Shaping a minibinder for a MerR family regulator

How can a small protein hold on to a surface where positively charged arginines lie among hydroxyl groups, aromatic rings and small hydrocarbon side chains? Polar groups give up water when they are covered and need partners in return, while nonpolar groups need a close fit. That was the problem posed by a site spanning helices and loops on our target, a MerR family transcriptional regulator from Actinomycetota.

The target sequence, possibly one domain of the protein, was: MTETGRPTAKADPPTAEAGGPTAEAGISIAEAARRTGVSVHTLRYYERAGLVVTTVDRTAGGRRRYHQIDLDWIKICTRLRATGMPIRTIREYAELVTAGRGNEKERLALLESHRAEVLAKLADLQDNLELIDHKIDVYRGRLEAGTADHLWAPTPNN

The starting binder, 63 residues long, was: SEEDIADEIFEELVEFEDKGIITEDSIKYLKRKYGVDYDLLEKILKNDFFLSESEREELLKNR

The two are predicted to dock like this:
């Protein structure tokens, strides 16, 4: 009877006296924002833009209820944004996850493509750093030799 | 409402970010479009985007 997965995954004593199902116990959007480190605007946007992989539960009054799986995914989305991943790509990734097992090669390809973009940016930053390091070396050498007044500078008029 | 305006501003800032980078022109455009002050824009940029204090100050230097 594991086709539903319900019968045997228990670690704790019976808790039936605690009341309703834990799936309904979630936290408010304000608390979710605090725990994930993003604003409520970000949380509403993630849902509106299709970046969440589970439906965010609602109370009878329409208030959002977040569960741990929602928070874990929000943190992943935020970290992916921080890497410069475009929203459309994050949405594609979320859609693949929502579709379930069997598309892991597509998920990998998406991540590999973004890795290439990040590597290109890293190479650009390395080029910038080499330029700055070269200029620093020039100044250090001239200051040590007492010839720094020969560097690029406007000549004061006498 | 103020919350609805902030949500719209957030979404447009994400779109600017996706197309390249948020610029001072992006900020001027949003201020003009929504009729908001720089304090709201600064709060959103600080709370929801990956900008240093220096980068935020540059975006808002002409307030």
């Amino acid at each position: 009877m594991t086709e539903t997965g319900r019968p045997t995954a228990k670690a704790d004593p019976p808790t039936a006296e605690a009341g309703g199902p834990t799936a309904e116990a979630g936290i408010s959007i304000a608390e979710a924002a605090r725990r994930t480190g993003v604003s409520v605007h970000t949380l509403r946007y993630y849902e509106r833009a299709g970046l969440v992989v589970t439906t965010v539960d609602r109370t009878a009054g329409g208030r959002r209820r977040y569960h741990q799986i929602d928070l874990d995914w929000i943190k992943i989305c935020t970290r992916l944004r921080a890497t410069g991943m475009p929203i459309r790509t994050i949405r594609e990734y979320a859609e693949l996850v929502t579709a379930g097992r069997g598309n892991e090669k597509e998920r990998l390809a998406l991540l590999e493509s973004h890795r290439a973009e990040v590597l290109a940016k890293l190479a650009d930053l390395q080029d910038n750093l080499e330029l700055i390091d070269h200029k620093i070396d020039v100044y250090r050498g001239r200051l040590e030799a007492g010839t720094a007044d020969h560097l690029w500078a406007p000549t004061p008029n006498n | 409402s103020e919350e609805d305006i902030a949500d719209e501003i957030f979404e447009e800032l994400v779109e600017f970010e996706d197309k390249g980078i948020i610029t001072e022109d992006s900020i001027k455009y949003l201020k003009r479009k929504y009729g908001v002050d720089y304090d709201l824009l600064e709060k959103i940029l600080k709370n929801d985007f990956f900008l240093s204090e220096s980068e935020r100050e540059e975006l808002l230097k002409n307030r």

All the structures and binding effects described here were predicted by computation, and none was measured. In each round, a script made one or more changes to the working design, meaning the best design up to that point.

1. The opening round made E11F and V14I in the binder's first helix. E11 had lain against target Y45 and formed a salt bridge with target R48, while V14 had touched target Y45 and I87. Computed binding went down, and the starting design stayed. Both new side chains kept the same neighbours, but phenylalanine could not form the salt bridge, and binder E17 also lost its bridge to target R81. Those losses may have outweighed any benefit from added nonpolar surface.

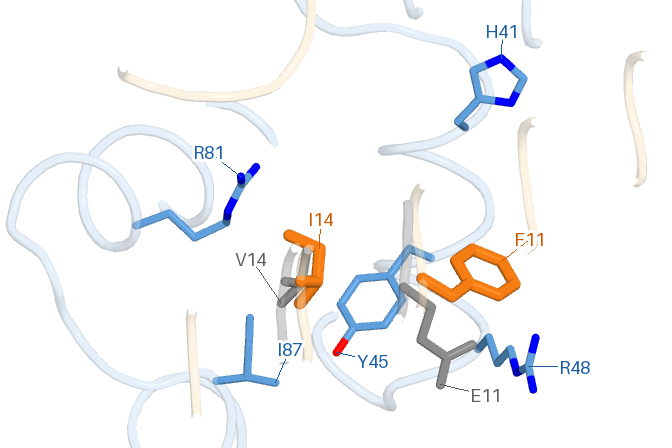
E11F and V14I near target H41, Y45, R48, R81 and I87, with old side chains gray, new ones orange and target residues blue. These views use one predicted model apiece and draw its polar contacts as dashes; only those that persist from model to model count as bonds in the text.

2. F49Y added a hydroxyl to a binder loop residue that had only grazed target R81. The variant scored far below the working design and was dropped. It could not be placed reliably on the target, and so slight an original contact did not explain so large an effect.

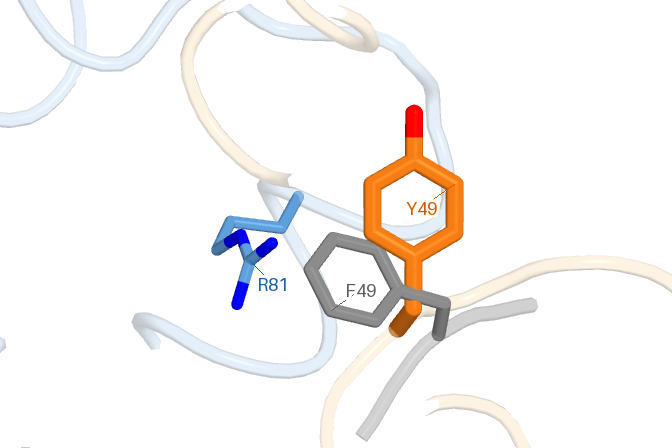
F49Y beside target R81.

3. Next door, D48Q replaced a binder aspartate that had hydrogen-bonded to target S39 and T42 and to the S39 backbone, while its own backbone bonded to target R81. The calculation strongly disfavored the change, and no dependable bound arrangement emerged. Glutamine, being longer and neutral, probably could not reproduce that compact network.

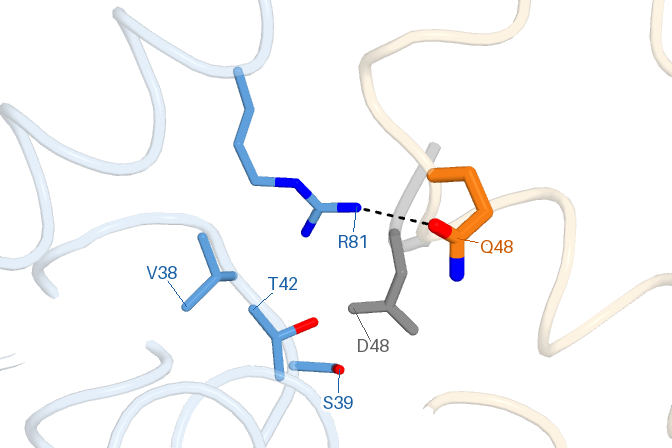
D48Q among target V38, S39, T42 and R81.

4. A6E, D7E and D48E came together. In the binder's first helix, A6 had rested on target H41, and D7 had bonded to that histidine and paired with target R44; D48 had held its loop network. Computed binding fell sharply, leaving no trustworthy complex to inspect. Both aspartate replacements preserved charge, which suggested a problem of size or reach, although no single change could be blamed.

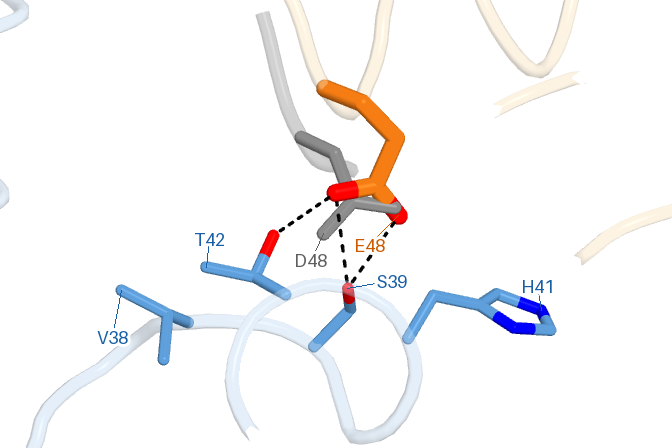
D48E with target V38, S39, H41 and T42.

5. E3Y and F10S also altered the first helix, where binder E3 had formed a salt bridge with target R44 and F10 had covered target H41, T42 and Y45. This pair was predicted to bind far worse, and its position on the target was uncertain. Losing the charge pair, the aromatic cover or both could have been responsible.

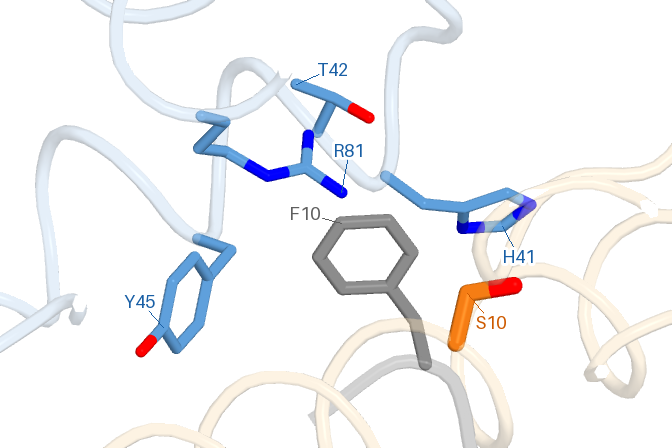
F10S, overlaid on the earlier design's pose, with target H41, T42, Y45 and R81.

6. V14I returned, this time with F50G. Binder V14 had touched target Y45 and I87, while F50, in the loop, had leaned on target T78, R81 and A82. The variant scored far below the working design and yielded no reliable placement. Glycine removed the ring and may have loosened the loop near binder D48, though this round did not separate the two changes.

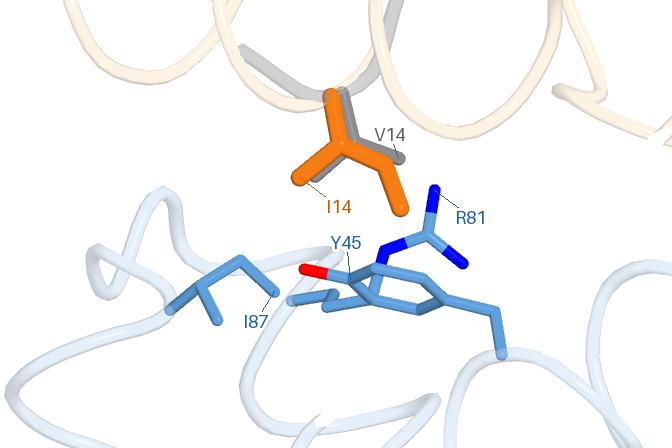
V14I, overlaid on the earlier design's pose, with target Y45, R81 and I87.

7. I21K put a charge on a binder loop position that had made no lasting contact with the target. Computed binding was essentially unchanged. The lysine found no regular partner either, which probably explained the indifference. The starting sequence therefore remained the working design.

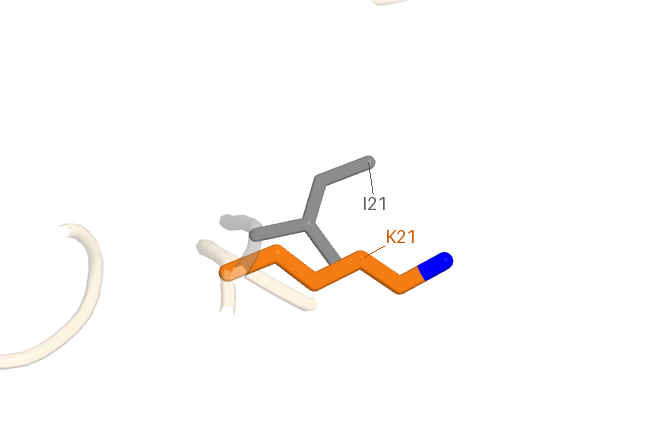
I21K, with no target residue near enough to be drawn.

8. E11F, I44L and N47E were combined. Binder E11 had met target Y45 and R48, whereas I44 in the third helix and N47 in the loop had lacked consistent target contacts. Computed binding went up, and all three changes were carried forward. F11 now lay against target R44, Y45 and R48, L44 reached target H41, and E47 touched and hydrogen-bonded to target S39. Binder D48 also gained contact with target V38, while binder F10, V14 and F50 drew away from target Y45, I87 and T78, respectively. The new contacts apparently outweighed the losses, but the credit could not be divided here.

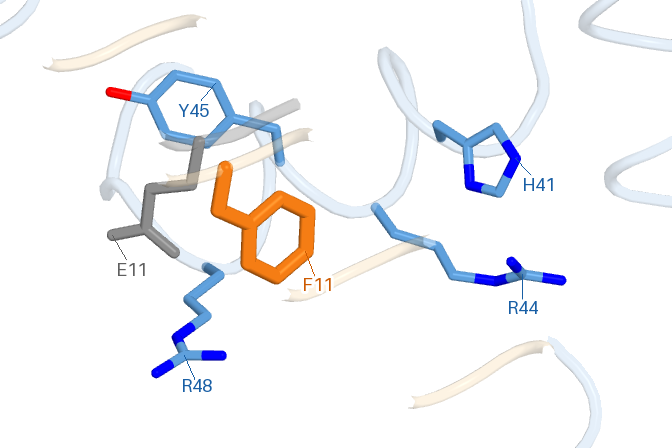
E11F with target H41, R44, Y45 and R48.

9. F11E reversed one of those changes, removing the ring that had spanned target R44, Y45 and R48. This was predicted to diminish binding greatly, so F11 stayed. The glutamate touched Y45 and restored the salt bridge to R48. Binder F10 and V14 regained target Y45 and I87, while binder E47 lost its hydrogen bond to target S39. In this background, then, phenylalanine itself mattered, perhaps because a broad ring suited the tyrosine and the long arginine side chains better than an exposed charge pair did.

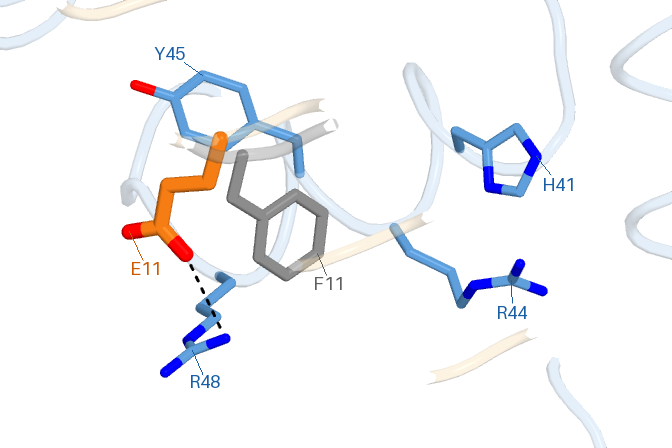
F11E with target H41, R44, Y45 and R48.

10. D7W exchanged the binder aspartate that had hydrogen-bonded to target H41 and formed a salt bridge with target R44. The result was strongly disfavored by the calculation. Tryptophan touched target H41, R44 and R48, but the binder shifted, its E3 losing the bridge to R44 and its L44 leaving H41. The small acid had likely helped to set an alignment that a bulky ring could not preserve.

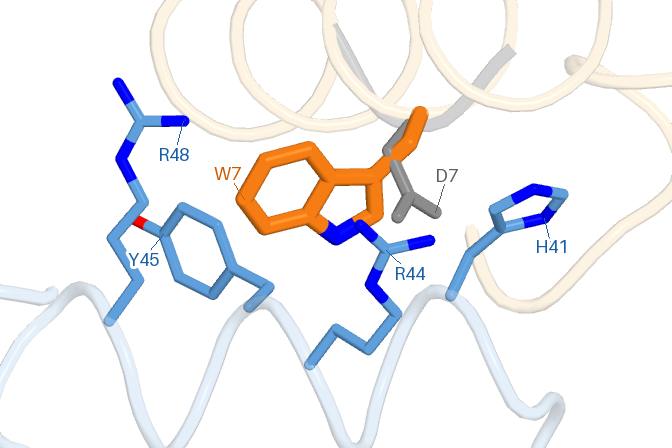
D7W beside target H41, R44, Y45 and R48.

11. D18E lengthened an acid in the binder's first helix that had touched target I87 and hydrogen-bonded to its backbone. The variant was predicted to bind worse and was set aside. Yet E18 kept those interactions, touched target P86 and formed a salt bridge with target R88, and binder V14 regained I87. Binder E47 did lose its hydrogen bond to target S39, but the contacts offered no clear explanation. A more flexible side chain may have cost more to hold still.

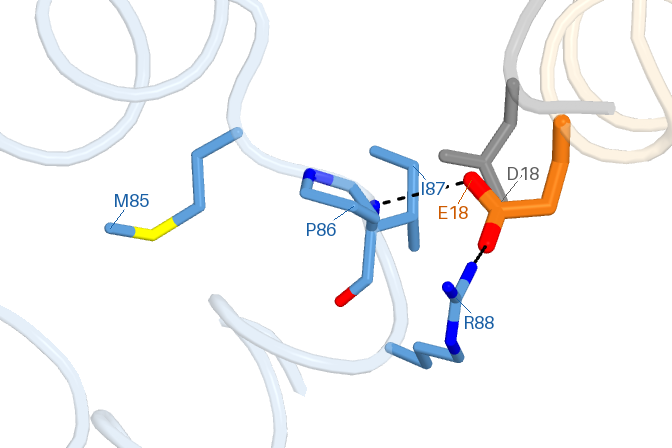
D18E with target M85, P86, I87 and R88.

12. L44Y and D48H followed. Binder L44 had contacted target H41, and D48 had engaged target V38, S39, T42 and R81. Computed binding dropped steeply, and the bound geometry was unresolved. Disruption of the aspartate's network would have fitted round 3, although the larger residue at binder position 44 might also have contributed.

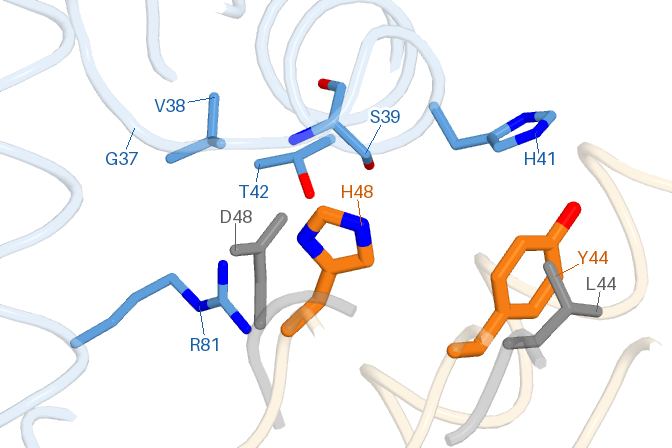
L44Y and D48H among target G37, V38, S39, H41, T42 and R81.

13. V14I was now tried alone, at a binder position that touched target Y45. It scored above the working design and was kept. Isoleucine retained that contact and binder E15 settled against the same tyrosine, although binder E47 lost its hydrogen bond to target S39. The extra methyl group may have improved the fit around Y45. F11 and I14 together had been disfavored in round 1, so their value apparently depended on the changes at binder positions 44 and 47.

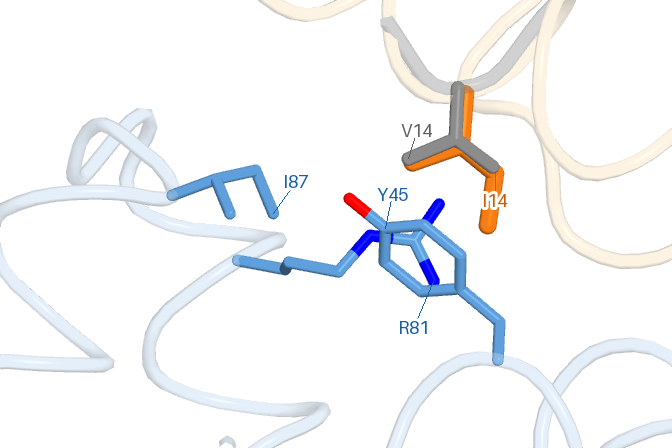
V14I with target Y45, R81 and I87.

14. D48R reversed the charge of the binder residue that had nestled against target V38 and S39 and bonded to target S39, T42 and R81. The variant was predicted to bind far worse, with no credible docked structure. A long, positive side chain was presumably a poor substitute where a short acid had accepted hydrogen bonds.

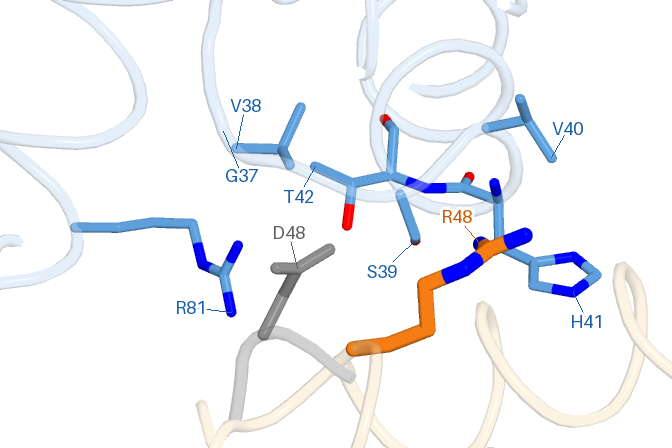
D48R, overlaid on the earlier design's pose, with target G37 through T42 and R81.

15. F11T and E47Q replaced the binder ring lying across target R44, Y45 and R48 and the loop glutamate touching target S39. Computed binding went down, and neither change was kept. T11 touched Y45 and hydrogen-bonded to R48, while Q47 touched and hydrogen-bonded to S39. However, binder E8 lost a salt bridge to target R48, and binder E15 lost its hold on Y45. The new hydrogen bonds seemingly did not repay those losses and the missing ring.

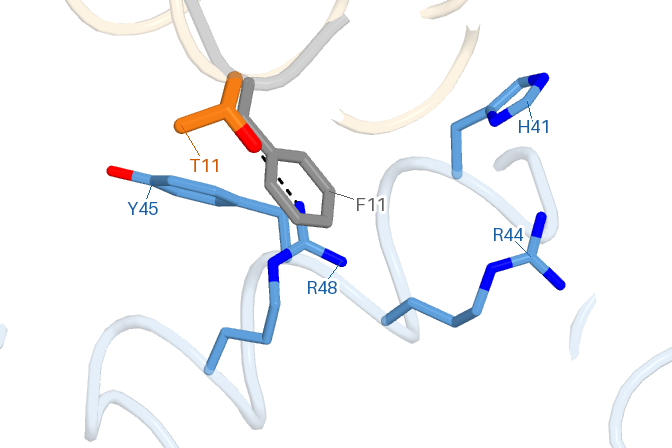
F11T with target H41, R44, Y45 and R48.

16. F11K and F50Y altered two binder rings, the first in contact with target R44, Y45 and R48, the second with target R81 and A82. The pair scored far below the working design. K11 touched only Y45, and Y50 had no persistent partner. Binder F10 regained Y45, but binder E15 left it, and binder E3 no longer lay against R44. Repulsion between lysine and the target arginines, a poorly accommodated tyrosine hydroxyl, or both could have explained the result.

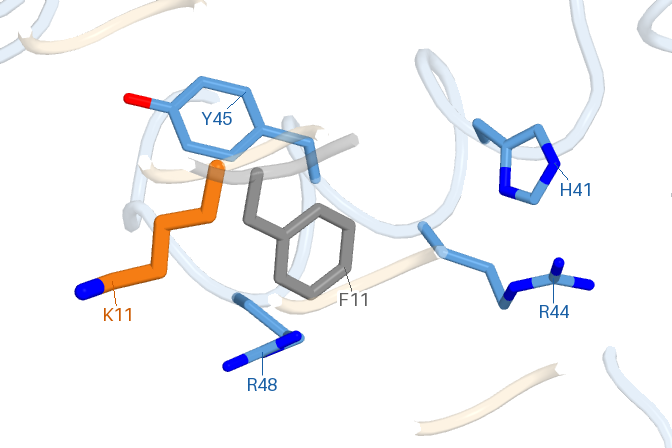
F11K with target H41, R44, Y45 and R48.

17. E15K replaced a glutamate in the binder's first helix that had rested against target Y45 and hydrogen-bonded to it. The change was predicted to diminish binding greatly and was discarded. Lysine made no sustained target contact, and binder D18 lost touch with target P86. Giving up the tyrosine interaction while adding positive charge near an arginine-rich surface was the likely cost.

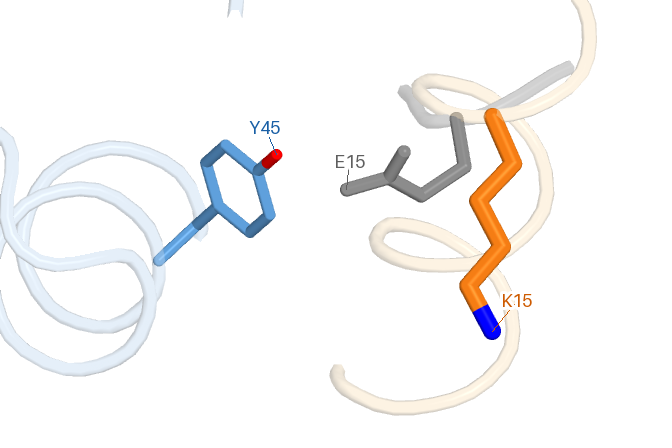
E15K beside target Y45.

18. E47M and L60F came as a pair. Binder E47 had touched target S39, while L60, in the fourth helix, had no regular target partner. The calculation favored the variant, and both changes were kept. M47 still lay against S39, F60 remained without a steady contact, and binder L44 lost touch with target H41. These contacts did not explain the gain. An uncharged residue may have been easier to bury beside S39, or F60 may have helped the binder's own fold.

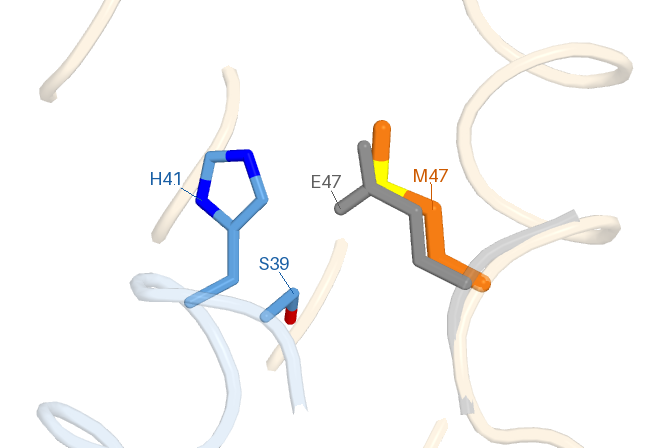
E47M with target S39 and H41.

The best design overall came from round 18. It carried E11F, V14I, I44L, N47M and L60F relative to the start, and was predicted to bind far better, with a confidently modelled interface.

Its sequence was: SEEDIADEIFFELIEFEDKGIITEDSIKYLKRKYGVDYDLLEKLLKMDFFLSESEREELFKNR

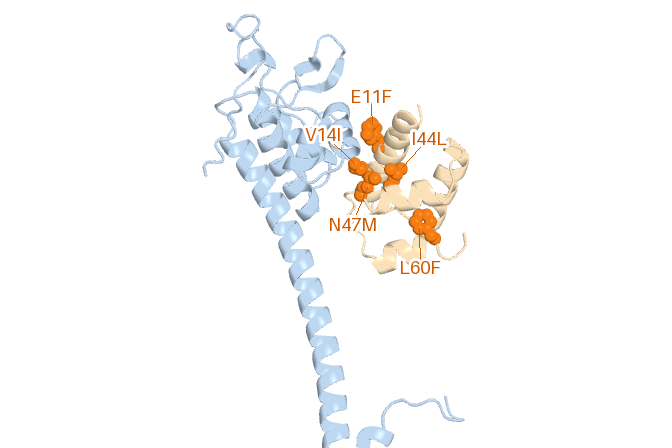
The whole final complex, with the target pale blue, the binder pale orange and side chains that differ from the start shown as orange spheres.

So what did this target want from a binder? The predictions favored a first helix that combined acids with a nonpolar centre. Binder E3 and D7 paired with target R44, E8 with target R48, and E17 with target R81. Among these acids, binder F10 covered target H41 and T42, while F11, I14 and the hydrogen-bonding E15 gathered around target Y45. Phenylalanine at 11 and isoleucine at 14 were favored once binder positions 44 and 47 had changed. At position 18, aspartate was preferred to glutamate beside the backbone of target I87.

In the binder's loop, the predictions favored a short acid, D48, bonding to target S39 and T42, followed by phenylalanines at 49 and 50, the latter against target R81 and A82. Every variant that replaced D48 was strongly disfavored, whereas L44, M47 and F60 were supported only as parts of combinations. The calculations argued against lysine at binder positions 11 or 15, a bulky ring at 7, and shrinking or hydroxylating the interface phenylalanines, although several of those warnings rested on paired changes.